Designing a minibinder against bovine LDOC1

A phenylalanine on a loop of bovine protein LDOC1 marked the site studied here. Beside it lay a largely nonpolar helical surface, with an arginine at one edge and a group of glutamates at another. Every structure and outcome below came from computation, and none was checked by experiment.

Target sequence: MVDELVLLLHALLMRHRALSIENSQLMEQLRLLVCERATLLRQVRPPSCPVPFPETFDGESSRLPEFIVQTASYMLVNENRFCNDAMKVAFLISLLTGEAEEWVVPYIEMDSPILGDYRAFLDKMKQCFGWDDDEEDEDEYEEDDY

Starting binder, 80 residues: SDDDEAEEDALIIFIPIIAPLDRSIRKVKGADPRAIRRKIRIVDFFIRLVENNPDLSESVKRKLLRILEGQRAELERLLQ

Predicted starting complex, target first:
Amino acid sequence: MVDELVLLLHALLMRHRALSIENSQLMEQLRLLVCERATLLRQVRPPSCPVPFPETFDGESSRLPEFIVQTASYMLVNENRFCNDAMKVAFLISLLTGEAEEWVVPYIEMDSPILGDYRAFLDKMKQCFGWDDDEEDEDEYEEDDY
Amino acid sequence: SDDDEAEEDALIIFIPIIAPLDRSIRKVKGADPRAIRRKIRIVDFFIRLVENNPDLSESVKRKLLRILEGQRAELERLLQ
């Protein structure tokens, strides 16, 4: 029936108009949140740092030494921002992705003491990711070259 | 005015943590639900870190938690 098609079209147009209004409202909310986020980030963004921001670590063993050096260098130049071991460990955790992220979650869930001990946390990372040695035990440096 | 200075100092301490976290959350779009749930656990760790920090003013805590809880809510939407 033509009258039924006209009613259906009208209902679809009304729904389209309602969705368009909602979309406009959501876009305005997004704009406000982006502005607030930009303001907050500008307030907390530090001056340019002479040490580059560290790369993320995904658990690839060949990248662990570089990750440790990059993060240690960054924290040394910014030592007033990393005033205790818990903040240093939190910084490392924020840079973990992939397998490294999977690895750390159990320690977080059990509230492991290593979360408050930067050296212990690094030692555990070296133990879990730093021994990708295809050539076996070639130097026997398991004692204390840490 | 005191709030402004303390707020800036406290927020600066957390920038190195929040910025990488925000980047990693953007990368999990379309990821396995297990990966999204793991990221939620990481965000919850940082929420607790902020909540339990005695050196943060309530104003700074609210700002940091708004960011982190927004990130958490985004991850929850990805699960649905």

That phenylalanine, F53, and target L95 met P20 of the binder's first helix, which also covered target R81, M87, A90, F91 and S94. The second helix placed F45 and F46 against target A90 and I93 and paired its basic residues with target E101, E102 and E109. Each candidate was compared with its parent, the best design up to that point, and all mutations were in the binder.

Candidate 1, P20I, was predicted to be strongly beneficial and became the parent. Isoleucine lay against target F53 and L95, as proline had, but the pose shifted: binder D9 reached target R81, binder I13 reached target F82, and binder P16 left target F91. Proline lacks the amide hydrogen needed for helical hydrogen bonding, so the gain may have reflected a more regular first helix.

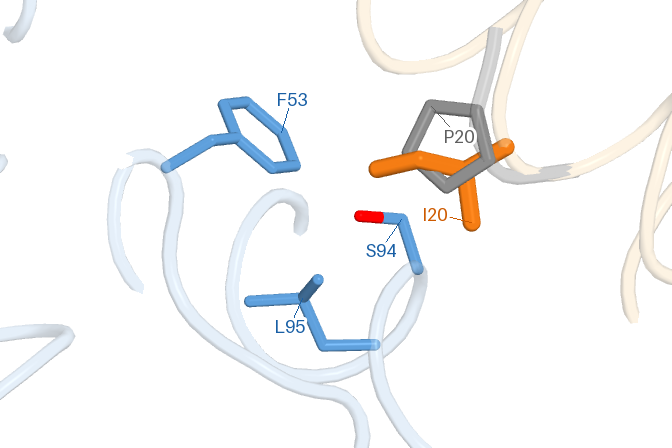
P20I beside target F53, S94 and L95, with the old side chain in gray, the new one in orange and target residues in blue. Dashes in these pictures mark polar contacts in a single prediction; the description keeps to bonds found in a majority of the models.

Candidate 2 carried I12T, which was predicted to be neutral and was not kept. Although the binder moved, threonine rested against target R81 just as isoleucine had, suggesting that this contact did not require a wholly nonpolar side chain.

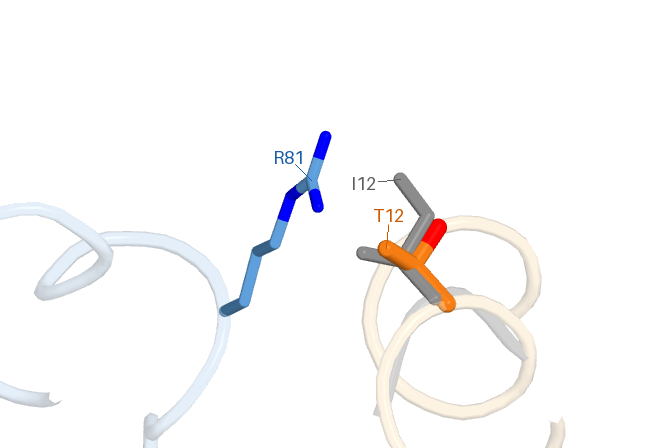
I12T next to target R81.

With D4A/E8L/L11M/I42V, candidate 3, predicted affinity fell. In a shifted pose, the new alanine, leucine and methionine approached the target's N-terminal region around L8, L12 and R15. Binder V42 kept target E101 but lost I93 and V105, and binder I17 left target F91. The added contacts apparently did not compensate for losses at the main site, though no single mutation could be blamed.

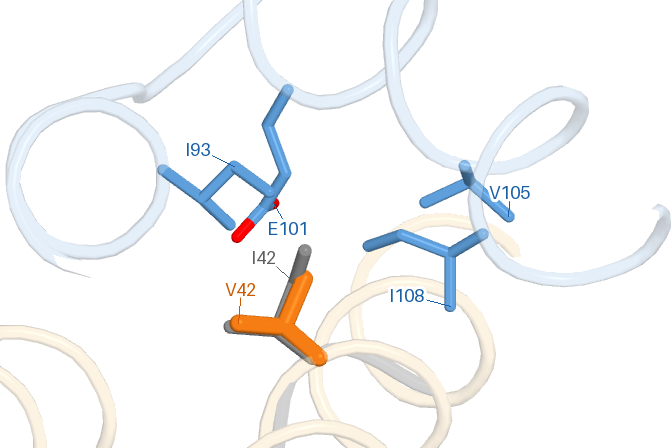
I42V among target I93, E101, V105 and I108.

The calculation for candidate 4, P16I, favored the mutation, and it joined P20I in the parent. Both side chains contacted target F53. As the pose adjusted, binder I17 traded target F91 for A90, and binder R38 gained a salt bridge to target E101. Again a proline had left the helix while its target partner stayed the same, which pointed to backbone geometry as a likely cause.

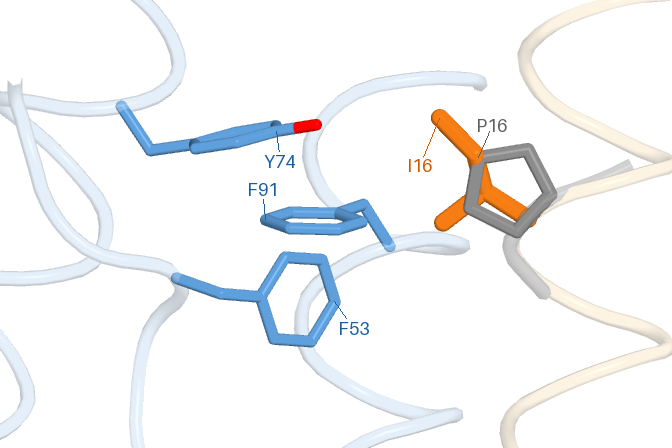
P16I with target F53, Y74 and F91.

Candidate 5 repeated I12T on the new parent, and predicted affinity hardly moved. Threonine gave up isoleucine's contact with target R37, stayed against R81, and hydrogen-bonded to Q43 and R81. Interface hydrogen bonds replace bonds to water, which may explain the lack of a net gain. The parent kept I12.

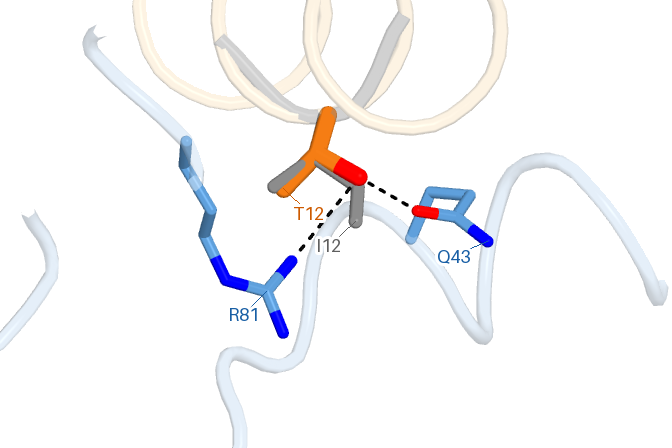
I12T with target Q43 and R81.

Candidate 6, F14W/R38N/R41Y/R66H, was neutral in the calculation and was set aside. Tryptophan took over the contact with target M87. The replaced arginines had formed salt bridges with target E101, E109 and E22, and these disappeared. However, binder N38 still touched target E101 and V105, and binder Y41 hydrogen-bonded to target E109. Uncharged polar groups thus seemed acceptable at the acidic edge, at least in this combination.

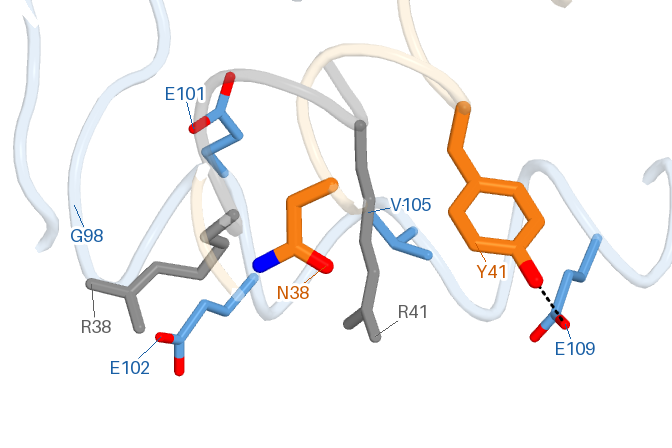
R38N and R41Y facing target E101, E102, V105 and E109.

F45W, candidate 7, left predicted affinity about level, so F45 stayed. The larger ring retained target A90, I93 and I108 and extended to L115. This nonpolar patch appeared to have spare room, but filling it brought no evident advantage.

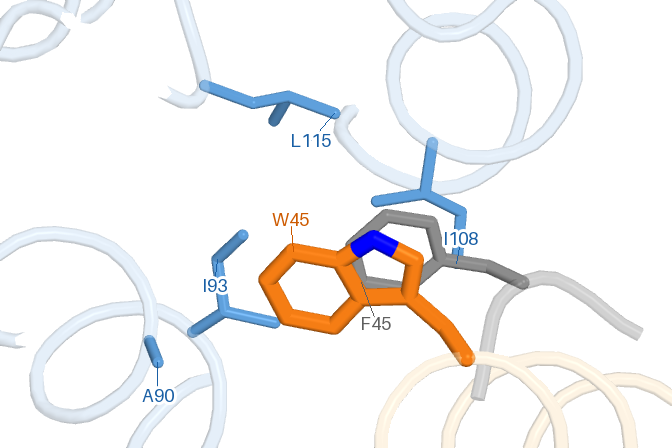
F45W amid target A90, I93, I108 and L115.

Candidate 8, I17S, was predicted to be strongly deleterious. Isoleucine had sat firmly against target A90 and S94, whereas serine only grazed these and F91, and the binder moved. Small target side chains leave space for a bulky partner, and a short, polar serine probably failed to fill it.

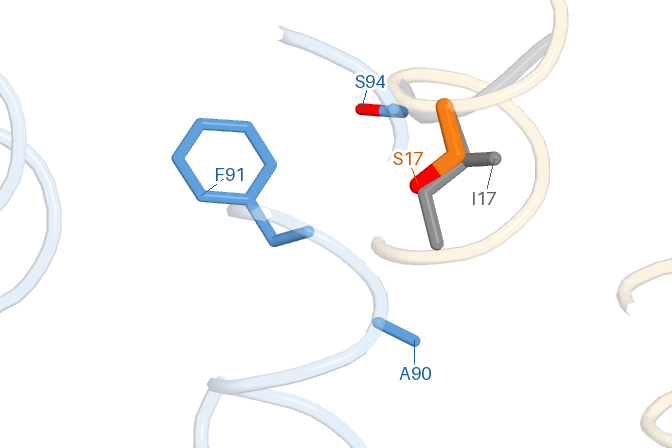
I17S opposite target A90, F91 and S94.

For I18W, candidate 9, predicted affinity dropped. Isoleucine had only brushed target M27, while tryptophan leaned on target R37, and the salt bridge from binder E8 to that arginine was lost. The bulky ring may have disturbed this peripheral arrangement.

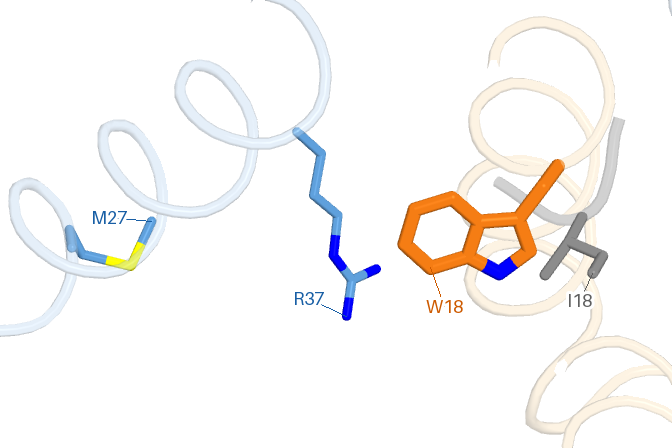
I18W near target M27 and R37.

Candidate 10, E8W, was disfavored by the calculation. The glutamate's salt bridge to target R37 gave way to a nonpolar contact with V34, and binder F45 left target A90. Losing the charge pair may have mattered, but it also vanished in neutral candidates, so the contacts did not fully explain the result.

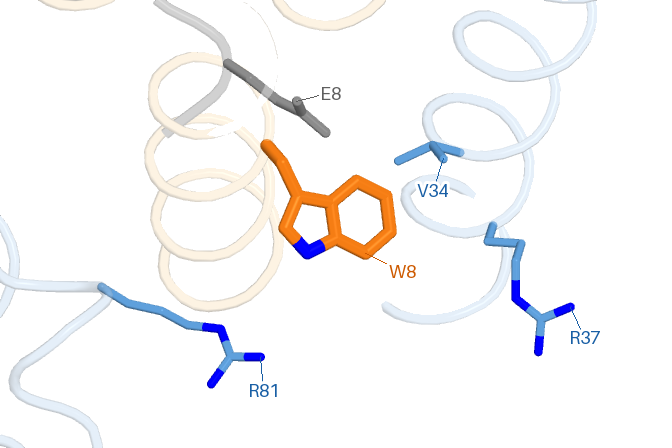
E8W with target V34, R37 and R81.

Candidate 11 combined I15D/I20M/F45W/F46I and was predicted to be deleterious. In an altered pose, binder D15 exchanged nonpolar contacts with target L30 and V34 for a salt bridge to R37, while binder M20 kept target F53 and S94 but lost F91 and L95. Binder I46 merely skimmed target A90, where phenylalanine had covered A90, I93 and S94. Since F45W alone had been neutral, suspicion fell on the other mutations, whose effects could not be separated.

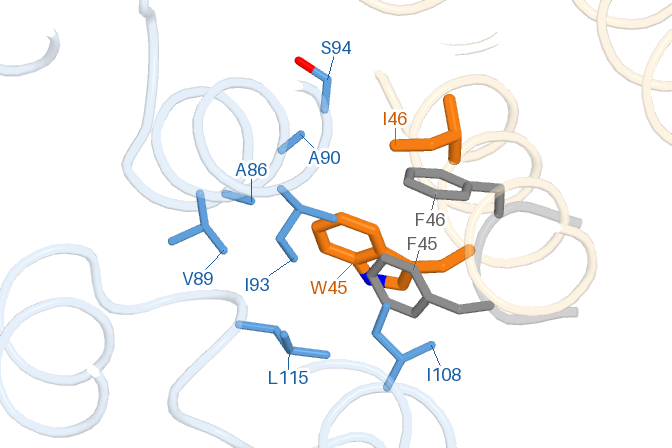
F45W and F46I with target V89, A90, I93, S94, I108 and L115.

D3A/I42V/F46H/I67A, candidate 12, made little difference to predicted affinity and was not adopted. Binder V42 lost target I93, as did binder H46, but the histidine stayed against target S94 and hydrogen-bonded to the backbone of A90. Binder positions 3 and 67 had little or no contact before or after. A flat, polar ring may therefore have been an adequate substitute at position 46.

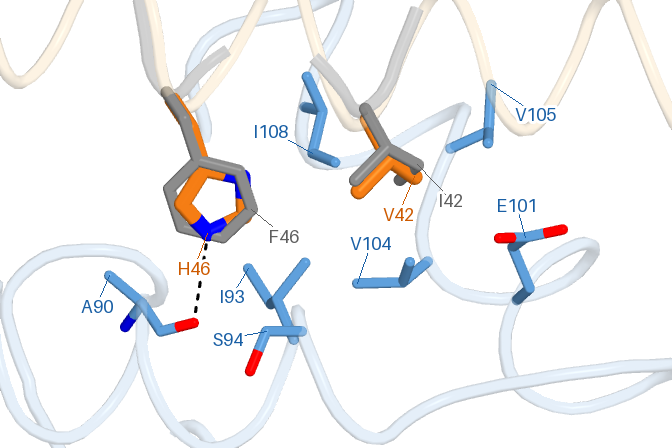
I42V and F46H with target A90, I93, S94 and E101.

With D9N/I42V/I67R/Q71L, candidate 13, predicted affinity rose slightly, and all four mutations passed into the parent. Binder N9 remained against target R81 and added a hydrogen bond to the backbone of N80. Binder V42 kept target E101 but lost I93, while binder R67 and L71 had no stable partner. The pose shifted, bringing binder K39 against target E101 and parting binder E8 from target R37. The new hydrogen bond was a plausible contributor, but no candidate isolated it.

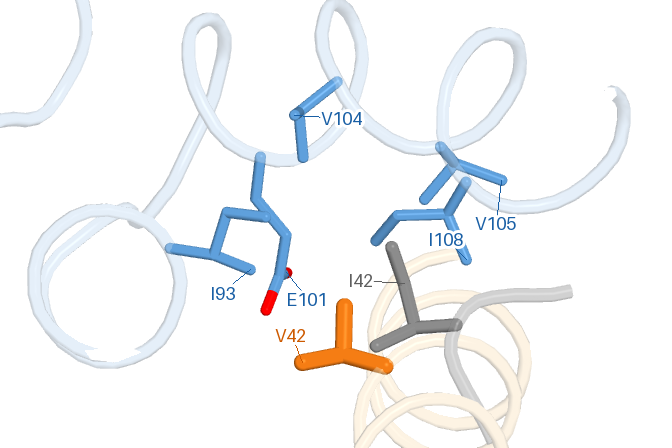
I42V with target I93, E101, V104, V105 and I108.

Candidate 14, R67N, was predicted to be neutral, leaving the parent unchanged. Unlike arginine, asparagine met target M1, V2 and D3 in a shifted pose, forming hydrogen bonds to their backbone. Chain ends are often mobile, so such contacts may have been worth little.

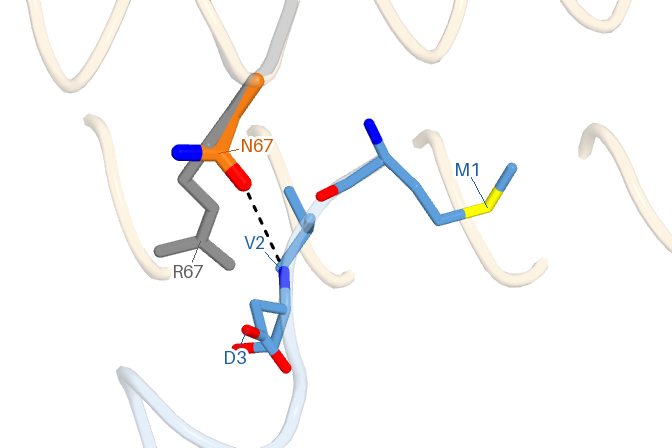
R67N beside target M1, V2 and D3.

K63M, candidate 15, was neither favored nor disfavored by the calculation and was not retained. Lysine had made no lasting contact, whereas methionine settled against target L26, M27 and L30 as the binder moved. Once more, extra contact with the target's N-terminal region brought no computed benefit.

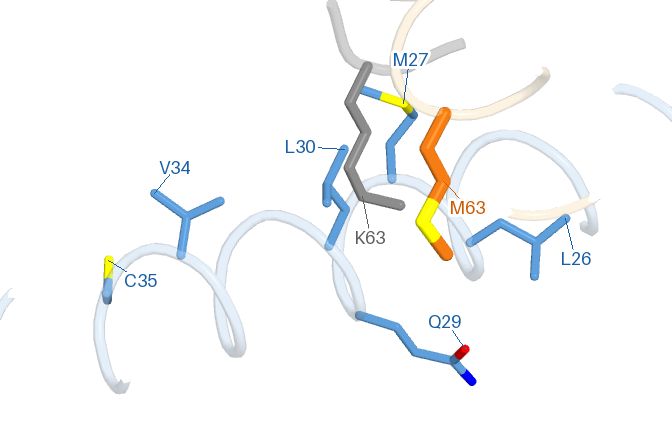
K63M with target L26, M27 and L30.

Candidate 16, N9D/I20V/S24Q/K63M, lowered predicted affinity slightly. Aspartate swapped the hydrogen bond to target N80 for a salt bridge to R81. Valine held target F53 but lost F91, S94 and L95, glutamine hydrogen-bonded to the backbone of target S94, and methionine found no stable partner. In the shifted pose, binder I17 also left target A90. Thinner central packing was one possible cause, although the mutations were not separated.

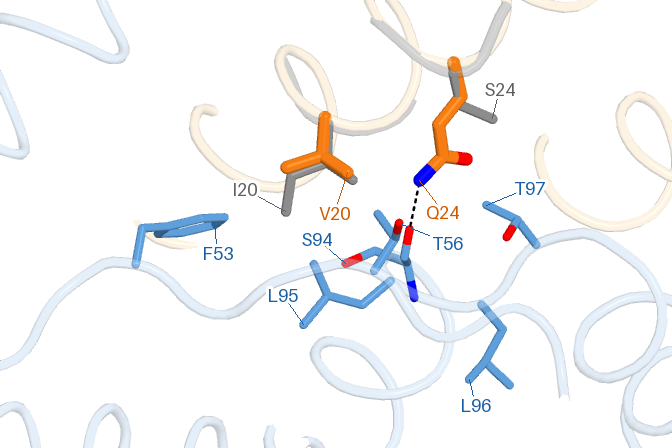
I20V and S24Q near target F53, S94, L95 and T97.

Candidate 17, A6K/I20T/K63M/E74A, came out neutral in the calculation, and the parent stood. The pose changed, and threonine kept target S94 and L95 while losing F53 and F91. The other mutated positions had no consistent contact in either design.

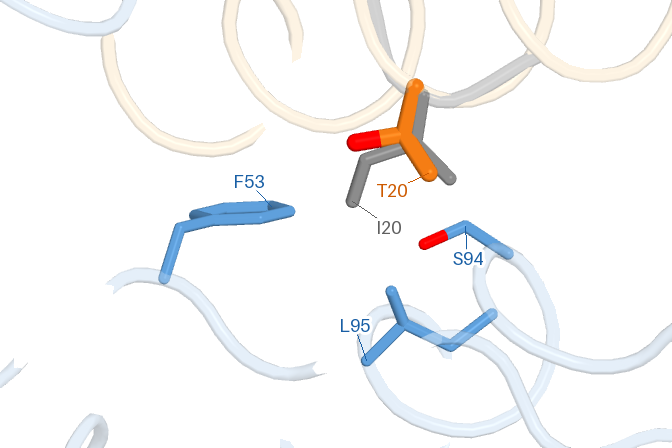
I20T with target F53, S94 and L95.

Candidate 18 carried I20T alone, and predicted affinity was essentially unchanged, so I20 remained. Threonine again touched target S94 and L95 without reaching F53 or F91. That a smaller, more polar residue served about as well supported the inference that P20I had helped mainly by removing proline. It also cautioned against blaming candidate 16 on valine's size alone.

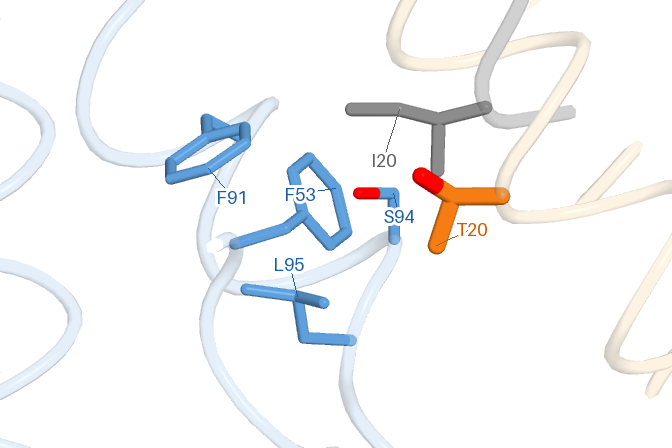
I20T among target F53, F91, S94 and L95.

Candidate 19, R38E, was predicted to be deleterious. Arginine had formed a salt bridge with target E101, whereas glutamate placed a negative charge close to both E101 and E102. Because asparagine had been tolerated here in candidate 6, albeit alongside other mutations, repulsion was a likelier explanation than the missing salt bridge alone.

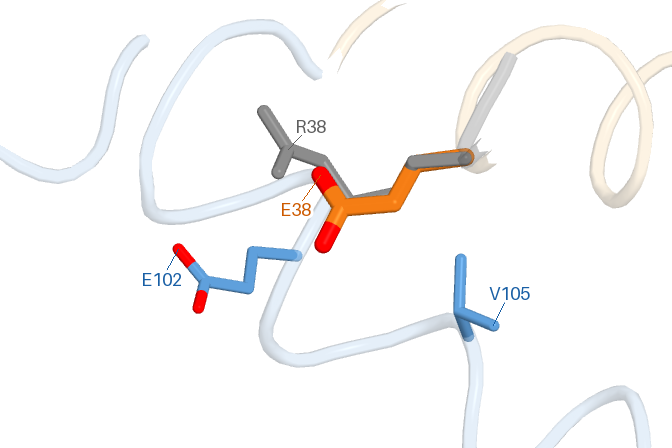
R38E facing target E102 and V105.

The best design overall was candidate 13, which carried D9N/P16I/P20I/I42V/I67R/Q71L and was strongly favored by the calculation over the starting binder.

Final sequence: SDDDEAEENALIIFIIIIAILDRSIRKVKGADPRAIRRKIRVVDFFIRLVENNPDLSESVKRKLLRRLEGLRAELERLLQ

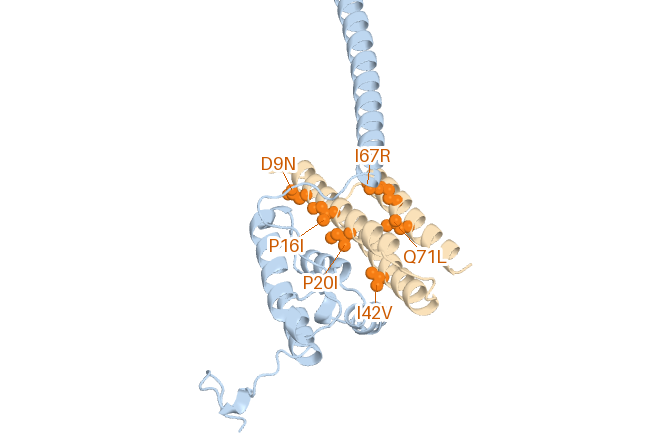
The final complex, with the target in pale blue, the binder in pale orange and side chains that differ from the start as orange spheres.

Taken together, the predictions favored a first helix without proline at positions 16 and 20, presenting a nonpolar face to the target. In the confidently modelled final interface, binder I16, I17 and I20 together covered target F53, A90, F91, S94 and L95. Position 17 appeared to need hydrophobic bulk, whereas positions 12 and 20 accepted threonine. Binder I13 and F14 met target M87, and binder N9 and I12 lay against target R81.

On the second helix, the predictions were consistent with aromatic rings at positions 45 and 46 over the patch around target I93, and with basic or uncharged polar residues at 38 and 41, facing target E101, E102 and E109. They disfavored serine at binder position 17, a negative charge at 38, and tryptophan at 8 or 18, and they offered no clear reward for added contacts with the target's N-terminal region.